An aspartate lies on one strand of our target, a lone negative charge between a valine and a cysteine in the sequence. The protein around it is the bifunctional adenosylcobalamin biosynthesis protein of an unclassified Oleiphilus, or possibly one domain of it.

Here is the target: MKHLILGGVKSGKSRYAENSARTLSDKVAVVVTAEPLDEEMKARIARHIADRSAHWQTKEAPIDLAAALKQLDRDPSVEVVIVDCLTLWITNLLVKPKVSDRLAHYVAEFEKELKHFTKPLLLVSNETNMGIMPVDALSRRFCDETGRLHQRLAAAVDRVDLIVAGLPVSVKP

Our starting point was a 67-residue minibinder: SREKIREVFRLAEEYFDENGGNLTFEDFKKIARKVDPDMSDEEALFLLITFFHAVDNDDDLLDLFLQ

Computed backbone of the complex, before any changes:
Amino acid sequence: MKHLILGGVKSGKSRYAENSARTLSDKVAVVVTAEPLDEEMKARIARHIADRSAHWQTKEAPIDLAAALKQLDRDPSVEVVIVDCLTLWITNLLVKPKVSDRLAHYVAEFEKELKHFTKPLLLVSNETNMGIMPVDALSRRFCDETGRLHQRLAAAVDRVDLIVAGLPVSVKP
Amino acid sequence: SREKIREVFRLAEEYFDENGGNLTFEDFKKIARKVDPDMSDEEALFLLITFFHAVDNDDDLLDLFLQ
């Protein structure tokens, strides 16, 4: 089952995804799209996730999300995958000069892998398009790219929830 | 630098808390550029979304960035 979980800042969307995954299996891998500042921070982030959810793994994928998903789909020690989060992932693609011209490539490869992914998958992302459009070009592109992605994912996944104040609103049951 | 990023996140958290969780990209750019005047819009957006992600996951993750 593939599940898109949307919410605003401090909506509880990440906690909701974690609780949902925990009901499915204790063999969870979290794909972390945050780019660590250095190797020490990388290790601290990974340990923090593992400590918070006993025996959970981390996989870093700030750019190539499809490759990370392929690896986890084949890993017998992983039964459920959380991607945390798509908004940060899109940000990484937009702001890196060597990568930004190829944003469509990385997104298309992710959507292809999503289609073939065999394990339960929870996708966490920010809802960015319920308010006033930002005035600067970069923020507008960010909202545009995330909004287009969310629409395509909502059509492709089995369930969509919007998290408001820690509570799910079923958008696609 | 890590020290500059820590200071940006510290100031952003203070502003975020004082303003009821309201932190715009324009507000964040002003905060960030007090610490690093040469910060590009791309770097500022990256840091803002990273900050929001850290706040969403819990206070412990944000503390890791602040240390």
């Amino acid at each position: 089952m593939k599940h898109l979980i949307l919410g605003g800042v401090k909506s509880g969307k990440s906690r909701y995804a974690e609780n949902s995954a925990r009901t499915l299996s204790d063999k969870v891998a979290v794909v972390v799209t945050a780019e660590p500042l250095d190797e020490e921070m990388k290790a601290r982030i990974a340990r923090h996730i593992a400590d918070r959810s006993a025996h959970w793994q981390t996989k870093e994928a700030p750019i190539d999300l499809a490759a990370a998903l392929k690896q986890l789909d084949r890993d017998p020690s992983v039964e459920v995958v959380i991607v945390d989060c798509l908004t940060l992932w899109i940000t990484n693609l937009l702001v890196k000069p060597k990568v930004s011209d190829r944003l469509a490539h990385y997104v298309a490869e992710f959507e292809k892998e999503l289609k073939h992914f065999t394990k339960p998958l929870l996708l966490v992302s920010n809802e960015t398009n319920m308010g006033i459009m930002p005035v600067d070009a970069l923020s507008r592109r960010f909202c545009d790219e995330t909004g287009r992605l969310h629409q395509r994912l909502a059509a492709a996944v089995d369930r969509v929830d919007l998290i408001v104040a820690g509570l799910p609103v079923s958008v696609k049951p | 630098s890590r020290e500059k990023i820590r200071e940006v996140f510290r100031l952003a958290e203070e502003y975020f808390d004082e303003n009821g969780g309201n932190l715009t990209f324009e507000d964040f750019k002003k905060i960030a550029r007090k610490v690093d005047p040469d910060m590009s819009d791309e770097e500022a957006l990256f840091l803002l979304i990273t900050f929001f992600h850290a706040v969403d996951n819990d206070d412990d993750l944000l503390d890791l960035f602040l240390q």

Every structure and verdict here came from computation, and no affinity was measured. In each round, a script made replacements in the current lead, which at first was the starting design.

Round one was Phe65→Ser, in the binder's fourth helix. The starting design had no reliable docking position, so Phe65 had no known partners. Predicted binding was unchanged. The serine version also failed to settle on the target, and the start remained the lead.

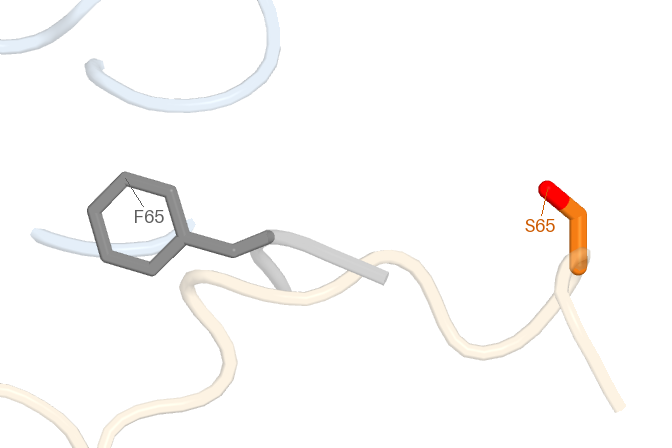
Phe65→Ser, with the old binder laid onto the new pose, the old side chain gray and the new one orange; target residues would be blue, but none is close enough to draw. In every panel, a dashed line is a polar contact in that particular model; the description keeps to bonds found in a majority of the models.

Round two paired Arg2→Val + Phe52→Leu, in the first and third helices, again without assignable contacts. Predicted binding stayed about level. The placement was still uncertain, and neither replacement was kept.

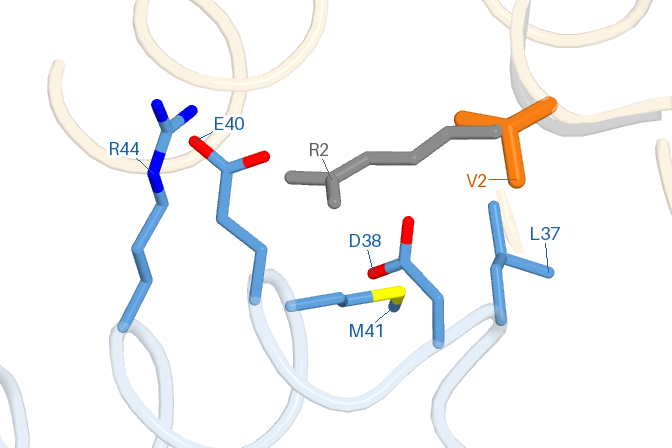
Arg2→Val, with the target's Leu37, Asp38, Glu40, Met41 and Arg44.

Next came Glu26→Gln, in the second helix, where the glutamate had no established partner. Predicted binding was essentially the same. Removing this charge produced no dependable pose, so the glutamate stayed.

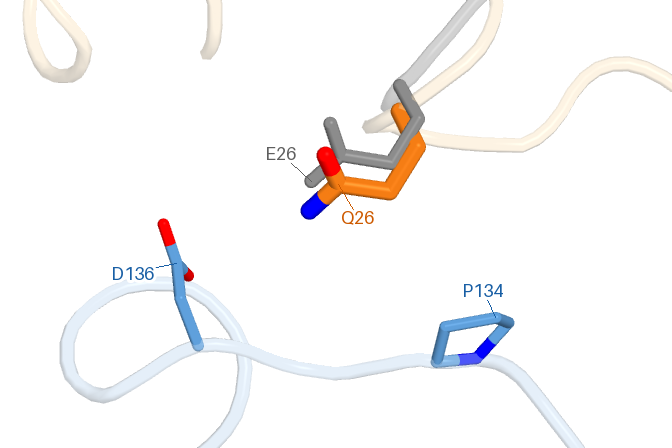
Glu26→Gln, with the target's Pro134 and Asp136.

Round four returned to the unplaced phenylalanine with Phe65→Tyr. Predicted binding was improved, and this became the current lead. The binder now had a credible pose, with Tyr65 resting against the target's Met41. Since serine had not helped, a ring and a hydroxyl together may suit this spot, although no hydrogen bond appeared to explain the gain.

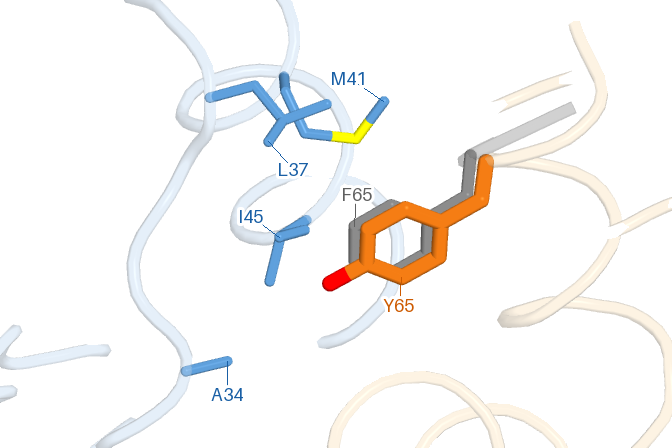
Phe65→Tyr, with the target's Ala34, Leu37, Met41 and Ile45.

Round five tried Glu42→Thr in the third helix, where the glutamate lay against the target's Val95 and Leu138. This replacement was expected to reduce affinity and was dropped. The pose became uncertain again. Threonine is shorter, uncharged and less comfortable in a helix, and any of those differences could have mattered.

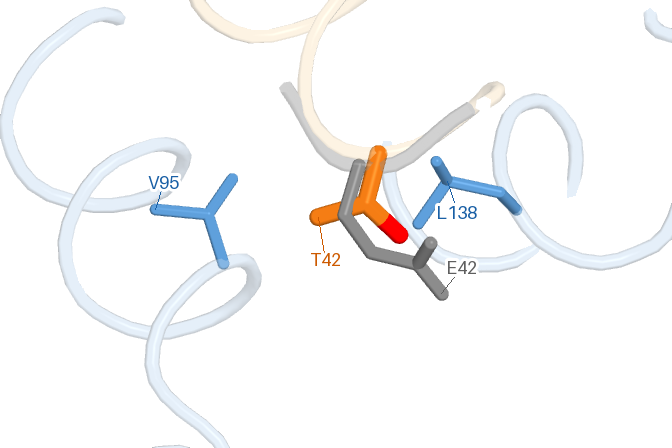
Glu42→Thr, with the target's Val95 and Leu138.

One turn along, Leu45→Phe enlarged a binder residue that touched the target's Leu138. Predicted binding was unchanged, and leucine stayed. The ring reached the target's Thr91, Ser139 and Phe142 as well, but the binder's Glu42 lost its contact with Leu138. Gains and losses may have cancelled.

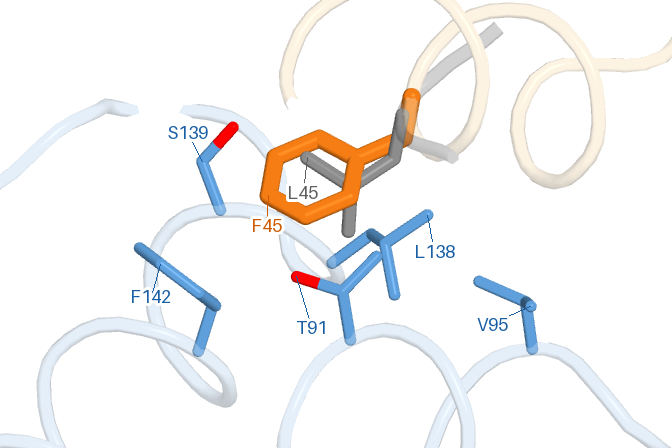
Leu45→Phe, with the target's Thr91, Val95, Leu138, Ser139 and Phe142.

Round seven was Arg2→Ile. The arginine formed salt bridges with the target's Asp38 and Glu40, while lying near its similarly charged Arg44. Predicted binding was reduced, so arginine was retained. Isoleucine touched only the target's Leu37, probably a poor trade for two salt bridges. The earlier valine may have shown no cost because that design had no settled interface to lose.

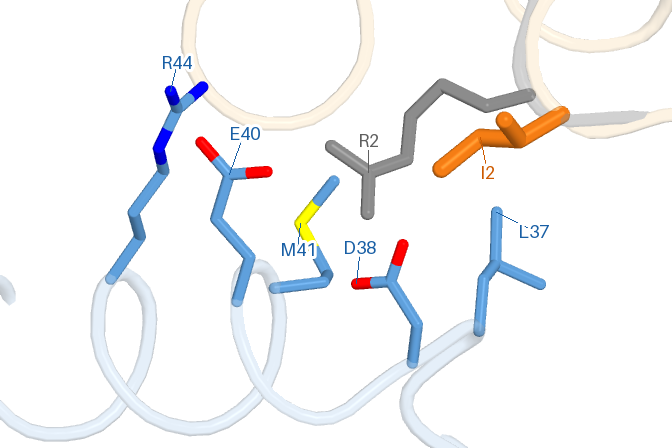
Arg2→Ile, with the target's Leu37, Asp38, Glu40, Met41 and Arg44.

Round eight combined His53→Trp + Asn57→Gln in the third helix. The histidine hydrogen-bonded to the target's Asp84, our opening aspartate, and touched its Cys85 and Leu88. The asparagine had a backbone hydrogen bond with the target's Arg52.

Predicted binding was greatly improved, and both replacements entered the current lead. Trp53 kept the histidine's partners and added the target's Val32 and Ala34, while Gln57 hydrogen-bonded to its Ser14, Arg52 and Asp84. The binder's Asp58 also engaged the target's His48. A broader ring and a longer amide plausibly fitted this partly oily, partly polar hollow better, but we could not divide the credit between them.

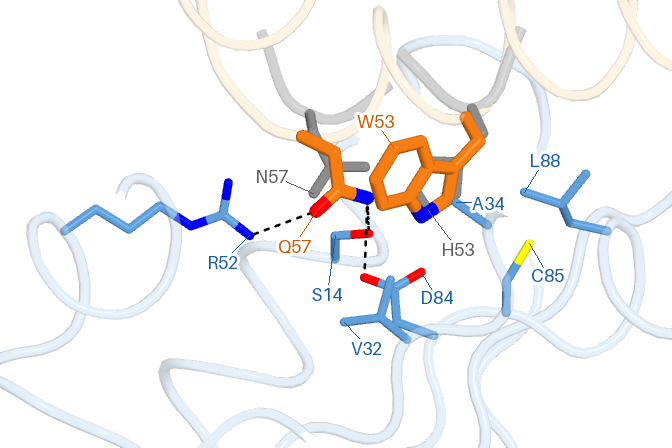
His53→Trp + Asn57→Gln, with the target's Ser14, Val32, Ala34, Arg52, Asp84, Cys85 and Leu88.

Then came Phe16→Ser + Ile49→Tyr. Phe16, in the first helix, covered the target's Val9 and Lys10, and Ile49, in the third, met its Leu88, Thr91 and Phe142. The pair was expected to reduce affinity and was set aside. Serine made no lasting contact, while tyrosine kept the isoleucine's partners. Lost packing at position 16 was a plausible cause, though the tyrosine's bulk could also have contributed.

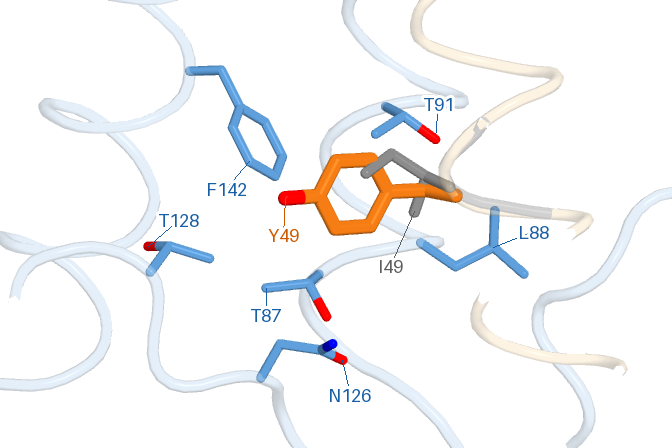
Ile49→Tyr, with the target's Thr87, Leu88, Thr91, Asn126, Thr128 and Phe142.

Round ten made Asp56→Asn. This third-helix aspartate touched the target's Val9, hydrogen-bonded to the backbone of its Lys10 and formed a salt bridge with its Lys13. Predicted binding was reduced, and aspartate remained. Asparagine kept the backbone bond and hydrogen-bonded to the target's Lys13 and Ser14, but could make no salt bridge. This lysine-bearing stretch apparently preferred a true negative charge.

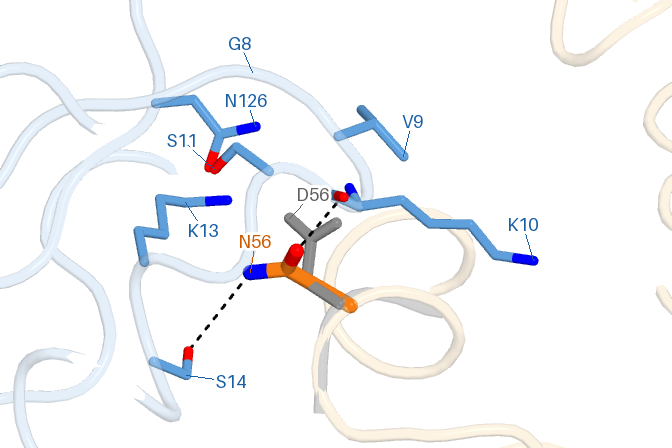
Asp56→Asn, with the target's Gly8, Val9, Lys10, Ser11, Lys13, Ser14 and Asn126.

With Glu42→Val, we revisited the glutamate lying against the target's Val95 and Leu138. Predicted binding was sharply reduced, and the replacement was discarded. Valine touched the same two residues, so its own contacts did not explain the drop, though the binder lost a contact with the target's Thr91 and a hydrogen bond with its Arg44. Both valine and threonine are short, neutral and branched near the backbone, suggesting that this position needed length, charge or a better helix former.

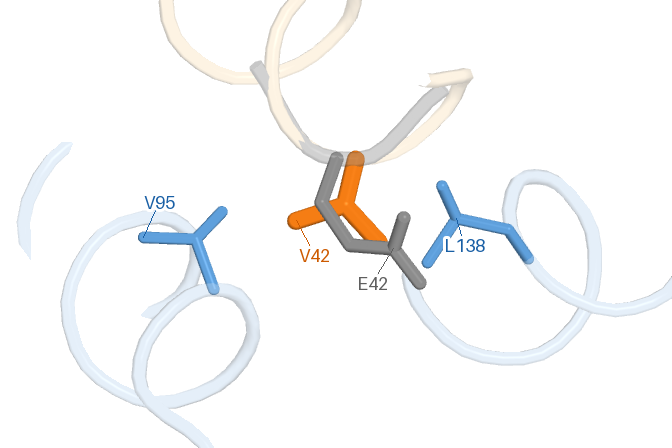
Glu42→Val, with the target's Val95 and Leu138.

Round twelve made Ile49→His, changing the residue that met the target's Leu88, Thr91 and Phe142. The replacement was expected to enhance affinity, and it joined the current lead. Histidine gave up Leu88 but still touched the other two, and it hydrogen-bonded to Thr91. Elsewhere, the binder's Phe25 reached the target's Asp136, and its Gln67 bonded to the target's Arg44. A compact polar ring probably suited the threonine hydroxyl, to which neither isoleucine nor tyrosine had bonded.

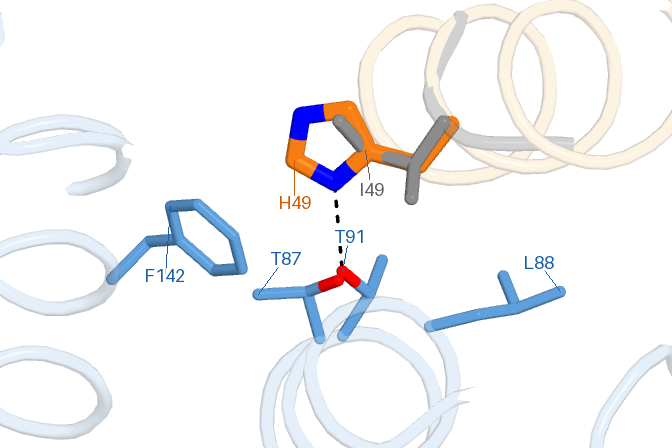
Ile49→His, with the target's Thr87, Leu88, Thr91 and Phe142.

Round thirteen joined Arg6→Lys + Leu45→Phe. Arg6, in the first helix, had no persistent partner, and Leu45 now touched the target's Thr91 and Leu138. Predicted binding was reduced, so neither was adopted. Lysine found no partner either. Phenylalanine added the target's Val95, Ser139 and Phe142, but the hydrogen bonds from the binder's His49 and Gln67 disappeared. The ring may have crowded its neighbours, although the lysine could not be cleared of blame.

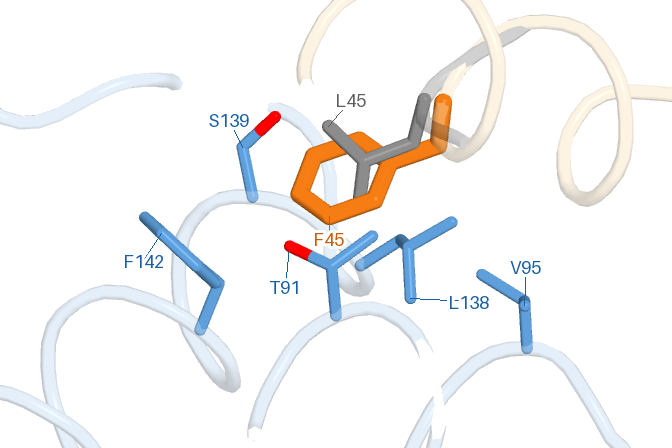
Leu45→Phe, with the target's Thr91, Val95, Leu138, Ser139 and Phe142.

In the fourth helix, Leu64→Glu put a charge where leucine nestled against the target's Arg44, Ile45 and His48. This was expected to reduce affinity, and the lead stood. Glutamate formed a salt bridge with Arg44 and a hydrogen bond with His48, yet no longer touched Ile45. Nonpolar cover on that target helix seemed to be worth more than the new polar links.

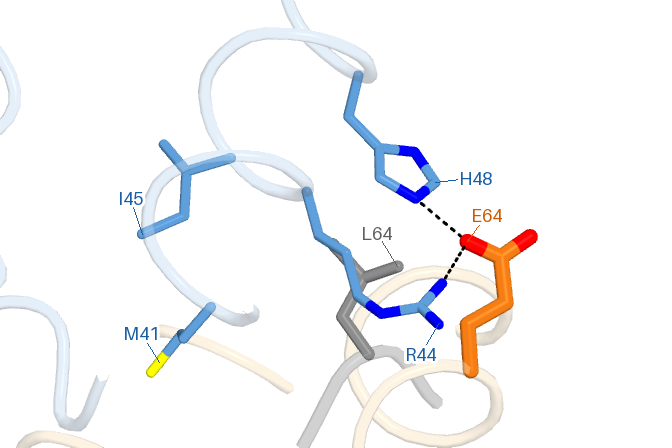
Leu64→Glu, with the target's Met41, Arg44, Ile45 and His48.

Round fifteen was Thr50→Ile, at a third-helix position that only grazed the target's Leu88. Predicted binding was much reduced, and threonine stayed. Isoleucine pressed against the target's Ala34 and Leu88, while the binder's Asp56, Gln57 and Leu64 lost contacts with the target's Val9, Ser14 and Ile45, respectively. The extra bulk may have nudged the helix out of its seat.

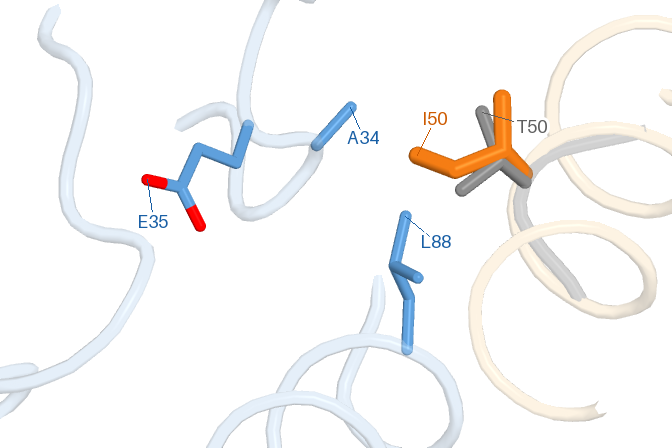
Thr50→Ile, with the target's Ala34, Glu35 and Leu88.

Round sixteen combined Leu45→Phe + Leu64→Glu. The first leucine touched the target's Thr91 and Leu138, and the second its Arg44, Ile45 and His48. Predicted binding was reduced, and the pair was not kept. Phenylalanine again spread across more of the target, but glutamate merely touched Arg44, and the binder's Arg2 lost its salt bridge to the target's Glu40. The glutamate had been unfavorable alone, and the larger ring did not rescue it.

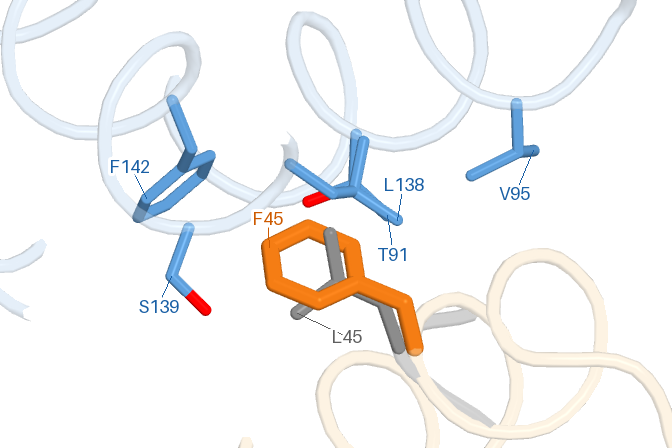
Leu45→Phe, with the target's Thr91, Val95, Leu138, Ser139 and Phe142.

The best design overall was therefore the one from round twelve, carrying Ile49→His + His53→Trp + Asn57→Gln + Phe65→Tyr. It had a confidently modelled interface, and its predicted binding was greatly improved over the start.

Here is its sequence: SREKIREVFRLAEEYFDENGGNLTFEDFKKIARKVDPDMSDEEALFLLHTFFWAVDQDDDLLDLYLQ

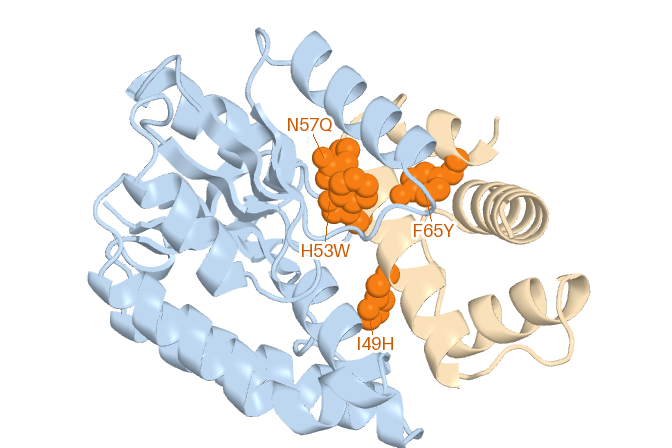
The whole final complex, with the target pale blue, the binder pale orange and the side chains that differ from the start as orange spheres.

So what did this target want? The predictions favored an interface carried mainly by the binder's third helix. Tryptophan at 53 and glutamine at 57, tested only together, supplied a broad ring and a long amide around the target's Asp84. Position 49 favored a compact hydrogen-bonding ring beside the target's Thr91, position 56 a negative charge facing its Lys13, and position 42 glutamate against its Val95 and Leu138.

Around that core, the predictions favored arginine at binder position 2 for the target's Asp38 and Glu40, leucine at 64 against its Ile45, and tyrosine at 65 against its Met41. Phenylalanine at 16 was probably worth keeping too. They disfavored short branched residues at 42, loss of charge at 2 or 56, glutamate at 64 and isoleucine at 50, and they found no benefit in phenylalanine at 45. Added contacts often came at the expense of those already in place.